An arginine on a strand of this bacterial PemK/MazF family toxin meets the starting nanobody in two ways, with a binder tyrosine resting against it and a binder aspartate pairing with its charge. The toxin, part of a type II toxin-antitoxin system, is our target.

Target sequence: MRRIVRGEVWIVDLGYQGKIRPCVVISQEPEDIDRDLRTVAPFTTQPRRSRFEVPLDVPALSREKSVVDAQNLMTTTSSKFLRKVGRLSGVQLDEVCAAARAWLEL

Starting nanobody: ELQLVESGGGLVQAGGSLTVSCAASGFVPDILFMHWSRQAPGKERELVATIYDDGGTHYADTVKGRFTISRDNAKNTLYLQMNSLKPEDTAMYYCARYAIGRGGFDYWGQGTQVTVSG

A model of the two together, with the target as the first chain:
Amino acid sequence: MRRIVRGEVWIVDLGYQGKIRPCVVISQEPEDIDRDLRTVAPFTTQPRRSRFEVPLDVPALSREKSVVDAQNLMTTTSSKFLRKVGRLSGVQLDEVCAAARAWLEL
Amino acid sequence: ELQLVESGGGLVQAGGSLTVSCAASGFVPDILFMHWSRQAPGKERELVATIYDDGGTHYADTVKGRFTISRDNAKNTLYLQMNSLKPEDTAMYYCARYAIGRGGFDYWGQGTQVTVSG
Repeated sequence: MRRIVRGEVWIVDLGYQGKIRPCVVISQEPEDIDRDLRTVAPFTTQPRRSRFEVPLDVPALSREKSVVDAQNLMTTTSSKFLRKVGRLSGVQLDEVCAAARAWLEL
Repeated sequence: ELQLVESGGGLVQAGGSLTVSCAASGFVPDILFMHWSRQAPGKERELVATIYDDGGTHYADTVKGRFTISRDNAKNTLYLQMNSLKPEDTAMYYCARYAIGRGGFDYWGQGTQVTVSG
């Protein structure tokens, strides 16, 4: 099972839509008894200033602010993760997760 | 606005080779990765090969060892060299670029048809 760690940014094949996107991993690593799944929040190509969007400085992705769509959470298998391109800081990851918690009312 | 135009498709015999090209024109934003995808009749579009800004590559298992993605940055052109072609490779081949200059967006070409007979 490939290591895909919370806070990492990966290029992910999102499947059905044929779309490939940078995504931040927000779920923990599964153990052997768990399913081989990860939940990600994708970076959006069409930001709209939603309170569930998180603008971040991610030099590996852009010289400008990149925006995570924490409303559009997706869960998929490790085989869809193509390449690690970076990792968020603890503070950046906290901001993404806070937006996701707010969206989900958790 | 960035436009992508594929060319080089055509009819080829099984076991043969073909190179398809994708020329970019217009404004060219920062690119995180480029890729080829294909769509056979009645099927979902599927990823074939990806090339990243540092030159690293990824291939679908069904084409690994037979196809090579490459680029010529001076000509703003993406290539897919296809060897040992099979009838199952018959599809419309699309090039695409993921640009990250303004939070990211997709650019797709119109496609070039590759048909493998035999």

Every structure and every effect on binding here comes from computation, with no experiment behind it. Numbering runs sequentially along each chain and follows no antibody scheme. Residues belong to the binder unless labelled as the target's, and each design is compared with the working design, meaning the best so far.

What I100->G in CDR3 does to predicted binding is improve it. The isoleucine lies against target L61, and glycine gives that up while keeping the backbone hydrogen bond to target S62. The contacts don't explain the gain, though glycine may let the loop settle more comfortably. G100 is carried forward.

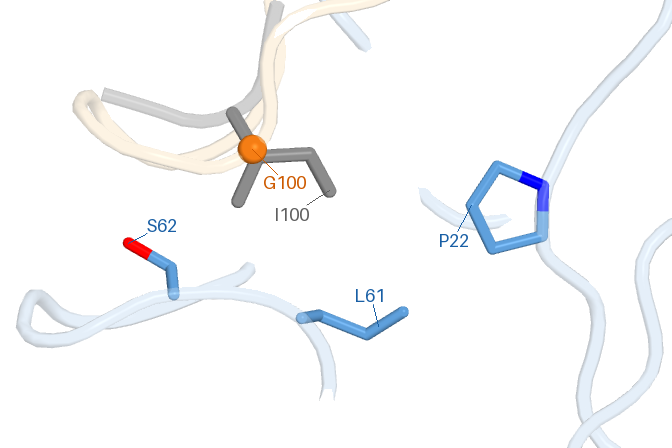
I100->G beside target P22, L61 and S62, with the old side chain gray, the new one orange and target residues blue. In every panel, a dashed line is a polar contact in that particular model; the text counts only contacts that most of the models share.

With Y52->F in CDR2, the nanobody is predicted to be a better binder. The ring still sits on target I11 and R83, the arginine mentioned above, and now reaches target L82 too. Dropping the hydroxyl probably suits this largely nonpolar patch, and the edit stays.

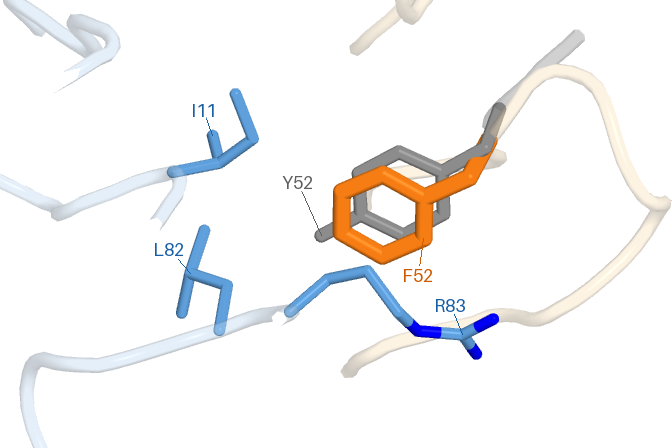
Y52->F with target I11, L82 and R83.

Looking at F52->W together with F105->K in CDR3, the computed verdict is favorable. Tryptophan covers the same target residues as phenylalanine, and position 105 only grazes target T45 either way. Elsewhere, G104 gains a backbone-to-backbone hydrogen bond with target T44, while Y98 comes off target T45. This design can't separate the two edits, and both join the working design.

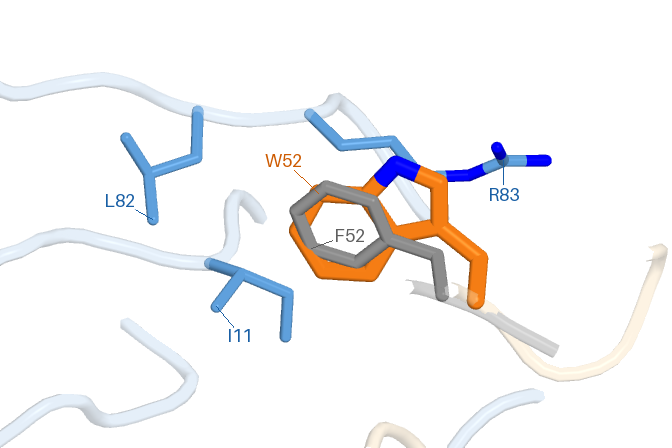
F52->W with target I11, L82 and R83.

Making F33->V and H35->I in CDR1 sharply reduces predicted binding. F33 rests on target I11 and I20, and H35 on target I20, whereas the branched replacements hardly reach the surface. New framework contacts form at target Q17 and G18, but CDR3 loses hydrogen bonds to target E64 and T44. Removing both rings may shift how the nanobody sits, and neither edit is kept.

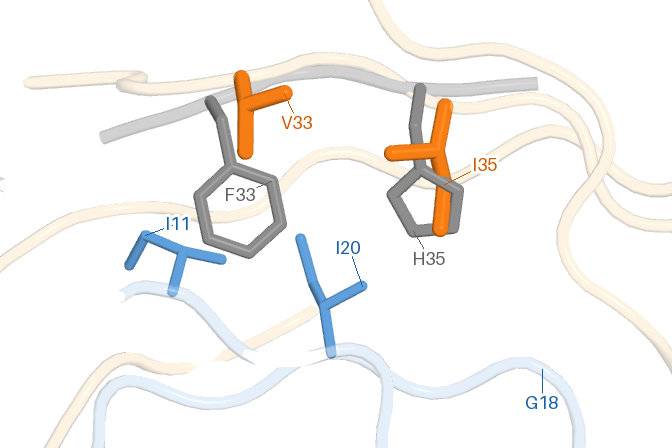
F33->V and H35->I near target I11, G18 and I20.

Y98->K in CDR3 is predicted to give a far worse binder. The tyrosine lies against target R21 and P22, and with lysine there is no reliable model of the complex. Losing the ring and bringing a positive charge near target R21 are both plausible causes. Y98 stays.

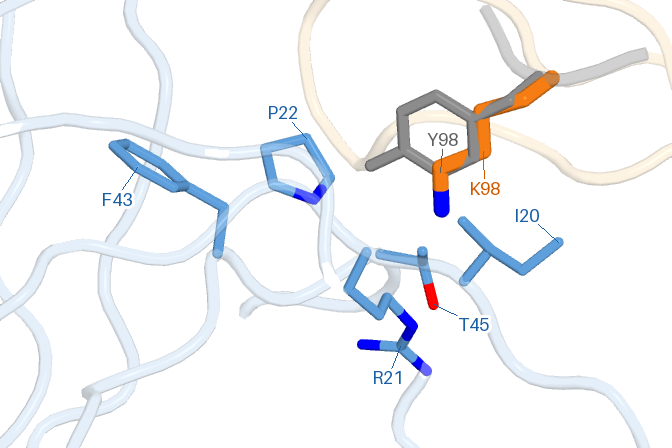
Y98->K near target I20, R21, P22, F43 and T45.

For D30->N in CDR1, the modelled verdict is favorable. D30 forms a salt bridge with target R63 in the starting design, but by now it only skims target L61, S62 and R63. Asparagine hydrogen-bonds to the backbone of target L61, perhaps because its amide can donate where aspartate cannot. In CDR3, G101 also gains a backbone hydrogen bond to target S66, and R102 settles against target V67. N30 enters the working design.

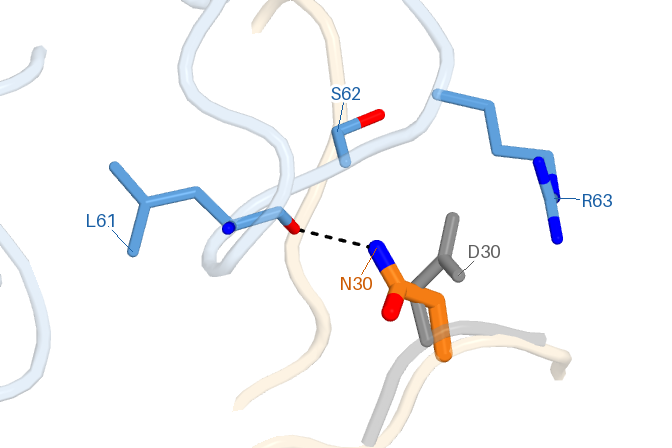
D30->N beside target L61, S62 and R63.

What K105->Y does to computed binding is reduce it. Neither side chain does more than brush target T45, yet G101 loses its bond to target S66, and R102 loses both its packing and its backbone pairing with target V67. A ring here seems to disturb the neighboring loop, so K105 remains.

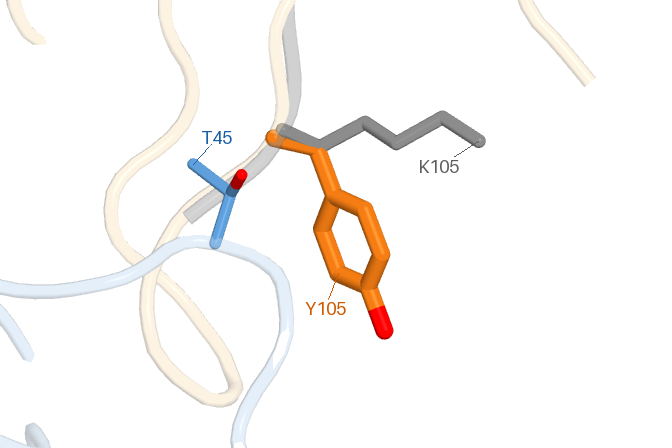
K105->Y next to target T45.

The R102->W design is expected to bind about as well as the working design. Both side chains lie against target P47 and V67, and tryptophan adds target P55 and K65. The backbone bond to target V67 survives, the one to target E64 gives way to one with target K65, and G101 lets go of target S66. Gains and losses apparently cancel, and R102 is retained.

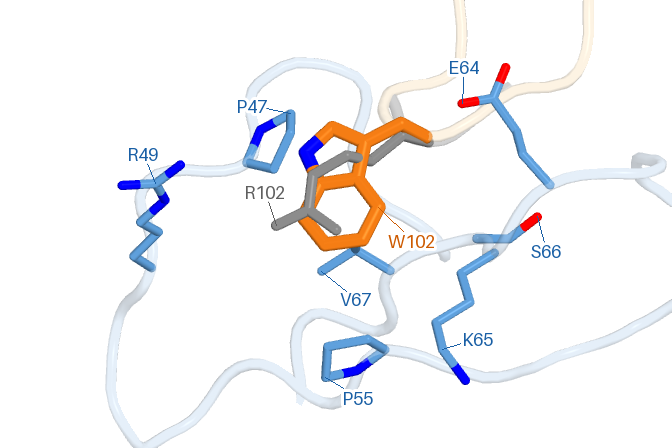
R102->W among target P47, P55, E64, K65 and V67.

Looking at T50->W in CDR2 combined with Y98->Q, the predicted verdict is strongly unfavorable. T50 sits at the fringe of target L82 and Y98 leans on target P22, but the edited nanobody can't be placed with any confidence. Crowding at 50, loss of the ring at 98, or both could be responsible. Both edits are dropped.

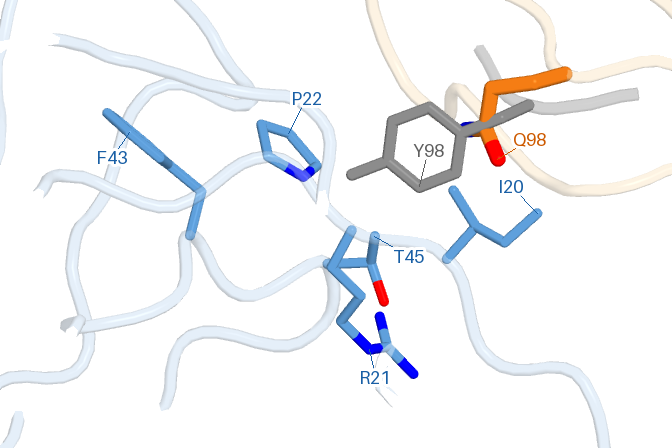
Y98->Q near target I20, R21, P22, F43 and T45.

The reversal W52->F does essentially nothing to predicted binding. Either ring covers target I11, L82 and R83, so phenylalanine appears big enough. This hints that the earlier paired gain owes more to K105, although position 30 has changed since then. The working design keeps W52.

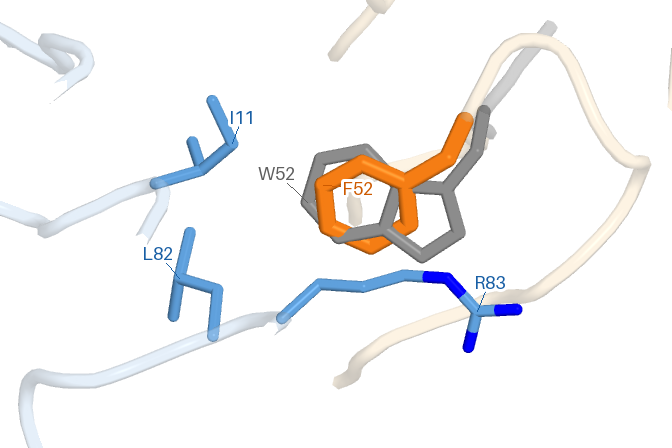
W52->F against target I11, L82 and R83.

N30->Y is modelled as a far worse binder. Tyrosine trades the hydrogen bond to the backbone of target L61 for one to that of target P59, and spreads over target A60, L61 and S62. Meanwhile, CDR3 loses its hold on target S66 and V67. The larger side chain may win its local contacts at that loop's expense, and N30 stays.

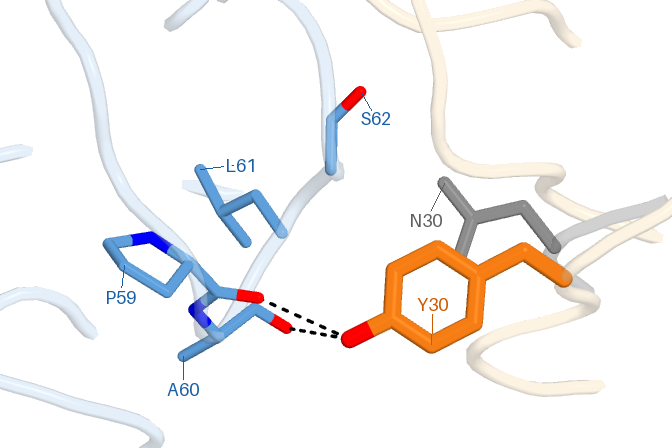
N30->Y along target P59, A60, L61 and S62.

For G103->Q in CDR3, the computed verdict is unfavorable. Glycine makes only glancing contact, while glutamine presses on target T45 and P47 and hydrogen-bonds to the backbone of the former. However, the backbone pairings of R102 with target V67 and G104 with target T44 disappear. That looks like a poor trade, and the edit is left out.

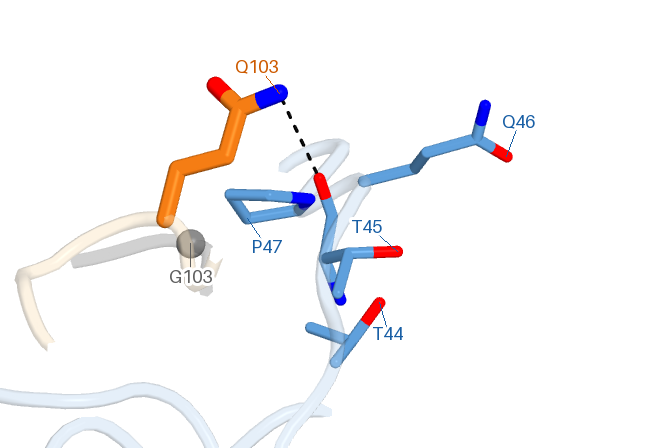
G103->Q beside target T44, T45, Q46 and P47.

What W52->S does to predicted binding is reduce it greatly. Serine still touches target R83 but leaves target I11 and L82, and CDR3 slips from target S66 and V67. A new salt bridge between D53 and target R83 apparently can't replace the nonpolar cover that a ring provides. W52 is kept.

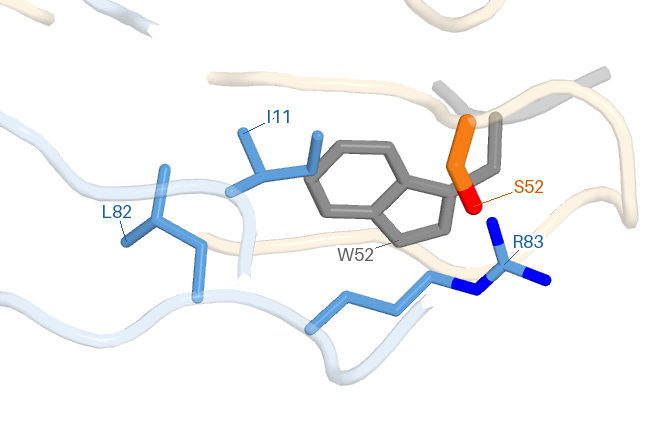
W52->S with target I11, L82 and R83.

With G101->T, the nanobody is expected to be a worse binder. The backbone bond to target S66 goes, and threonine merely grazes target S62 and E64. G100 picks up a bond to target S62, but the loop's pairings with target V67 and T44 break. A branched residue probably resists the shape that glycine allows, and G101 remains.

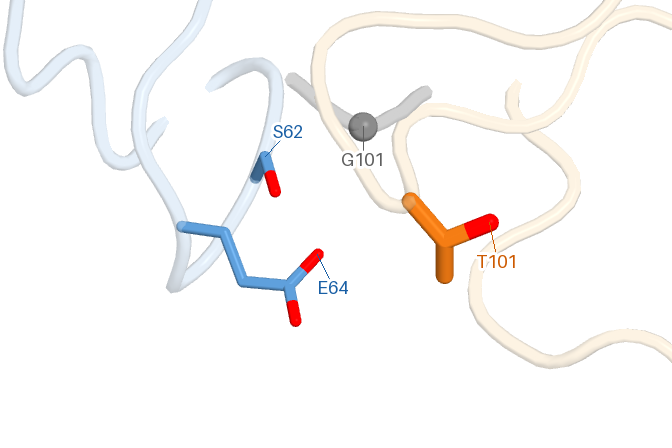
G101->T near target S62 and E64.

Looking at G104->T, the modelled verdict is strongly unfavorable. Glycine pairs its backbone with target T44, whereas threonine scarcely meets target T44 and T45. The loop's contacts with target S66 and V67 go too, which suggests that the added side chain distorts this whole stretch. The edit is discarded.

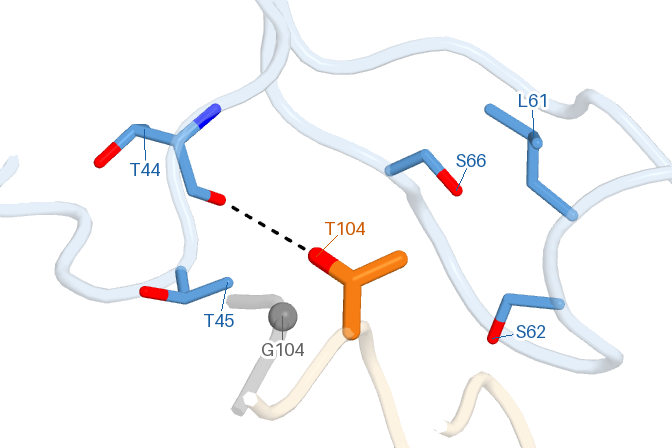
G104->T among target T44, T45, L61, S62 and S66.

H35->Y cuts predicted binding by a large margin. Both rings rest on target I20, so that contact doesn't explain it. Framework residues S37 and R45 gain contacts around target Q17 and G18, while CDR3 loses target S66 and V67. As with the earlier paired CDR1 edits, the nanobody may be tipping toward its framework side. H35 stays.

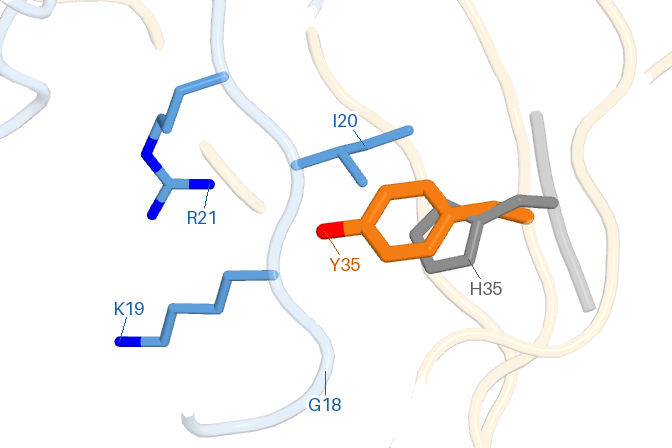
H35->Y beside target G18, K19, I20 and R21.

W52->E is computed to give a far worse binder. Glutamate forms a salt bridge with target R83, as does D53, but contact with target I11 and L82 is lost, along with the R102 bond to target E64. As with serine, covering the nonpolar patch seems to matter more than matching the arginine's charge. The edit is not taken.

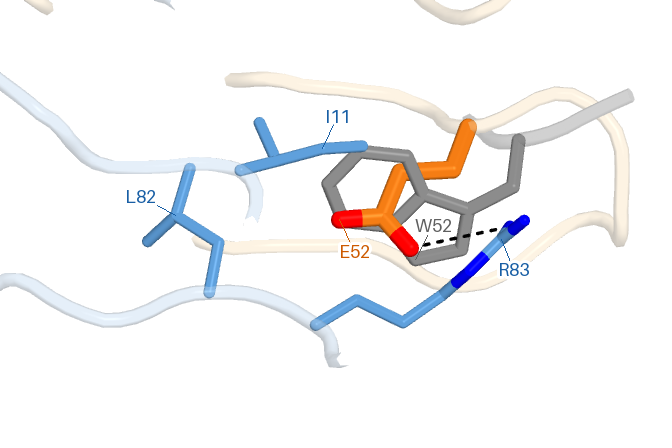
W52->E with target I11, L82 and R83.

For G103->K, the predicted verdict is unfavorable. Lysine lies along target T45 and P47, which glycine hardly reaches, but R102 loses its backbone bonds to target E64 and V67. Like glutamine, it seems to pull its neighbor out of position, so G103 is retained.

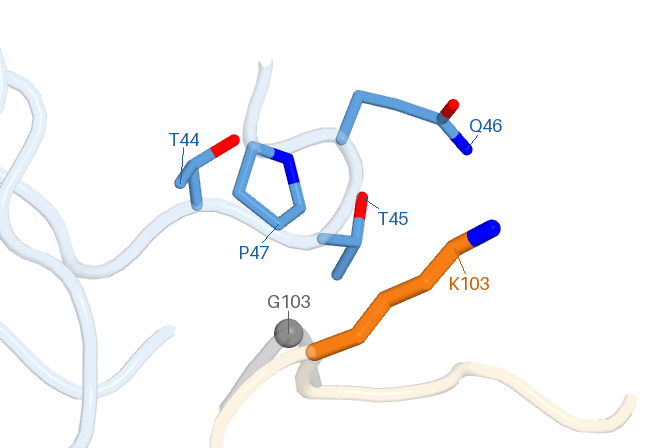
G103->K beside target T44, T45, Q46 and P47.

The best design overall carries D30->N, Y52->W, I100->G and F105->K. It is predicted to bind far better than the start, and its interface is modelled with confidence.

Final sequence: ELQLVESGGGLVQAGGSLTVSCAASGFVPNILFMHWSRQAPGKERELVATIWDDGGTHYADTVKGRFTISRDNAKNTLYLQMNSLKPEDTAMYYCARYAGGRGGKDYWGQGTQVTVSG

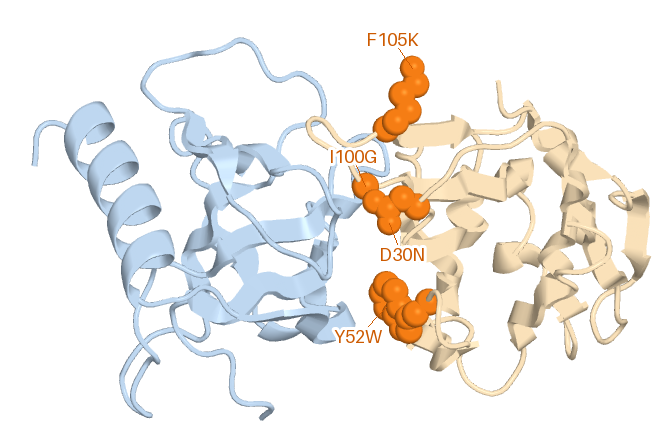
The whole final complex, with the target pale blue, the binder pale orange and side chains that differ from the start as orange spheres.

Against this target, the predictions favor a hydrophobic ring, W or F, at binder position 52 over target I11, L82 and R83. They also favor keeping F33 and H35 on target I20, Y98 on target P22, and a compact amide at 30 bonding to the backbone of target L61. D54 and D106 form salt bridges with target R83 and R21, and L47 and H58 flank target L82, though no design tests those positions.

In CDR3, the predictions favor glycine at 100, 101, 103 and 104, probably so that the backbone can reach target T44 and V67. Position 102 accepts R or W, and K does better than Y at 105. The things to avoid are a small or acidic residue at 52, lysine at 98, tyrosine at 30 or 35, and side chains that gain local contact at the cost of CDR3's backbone pairing with the target.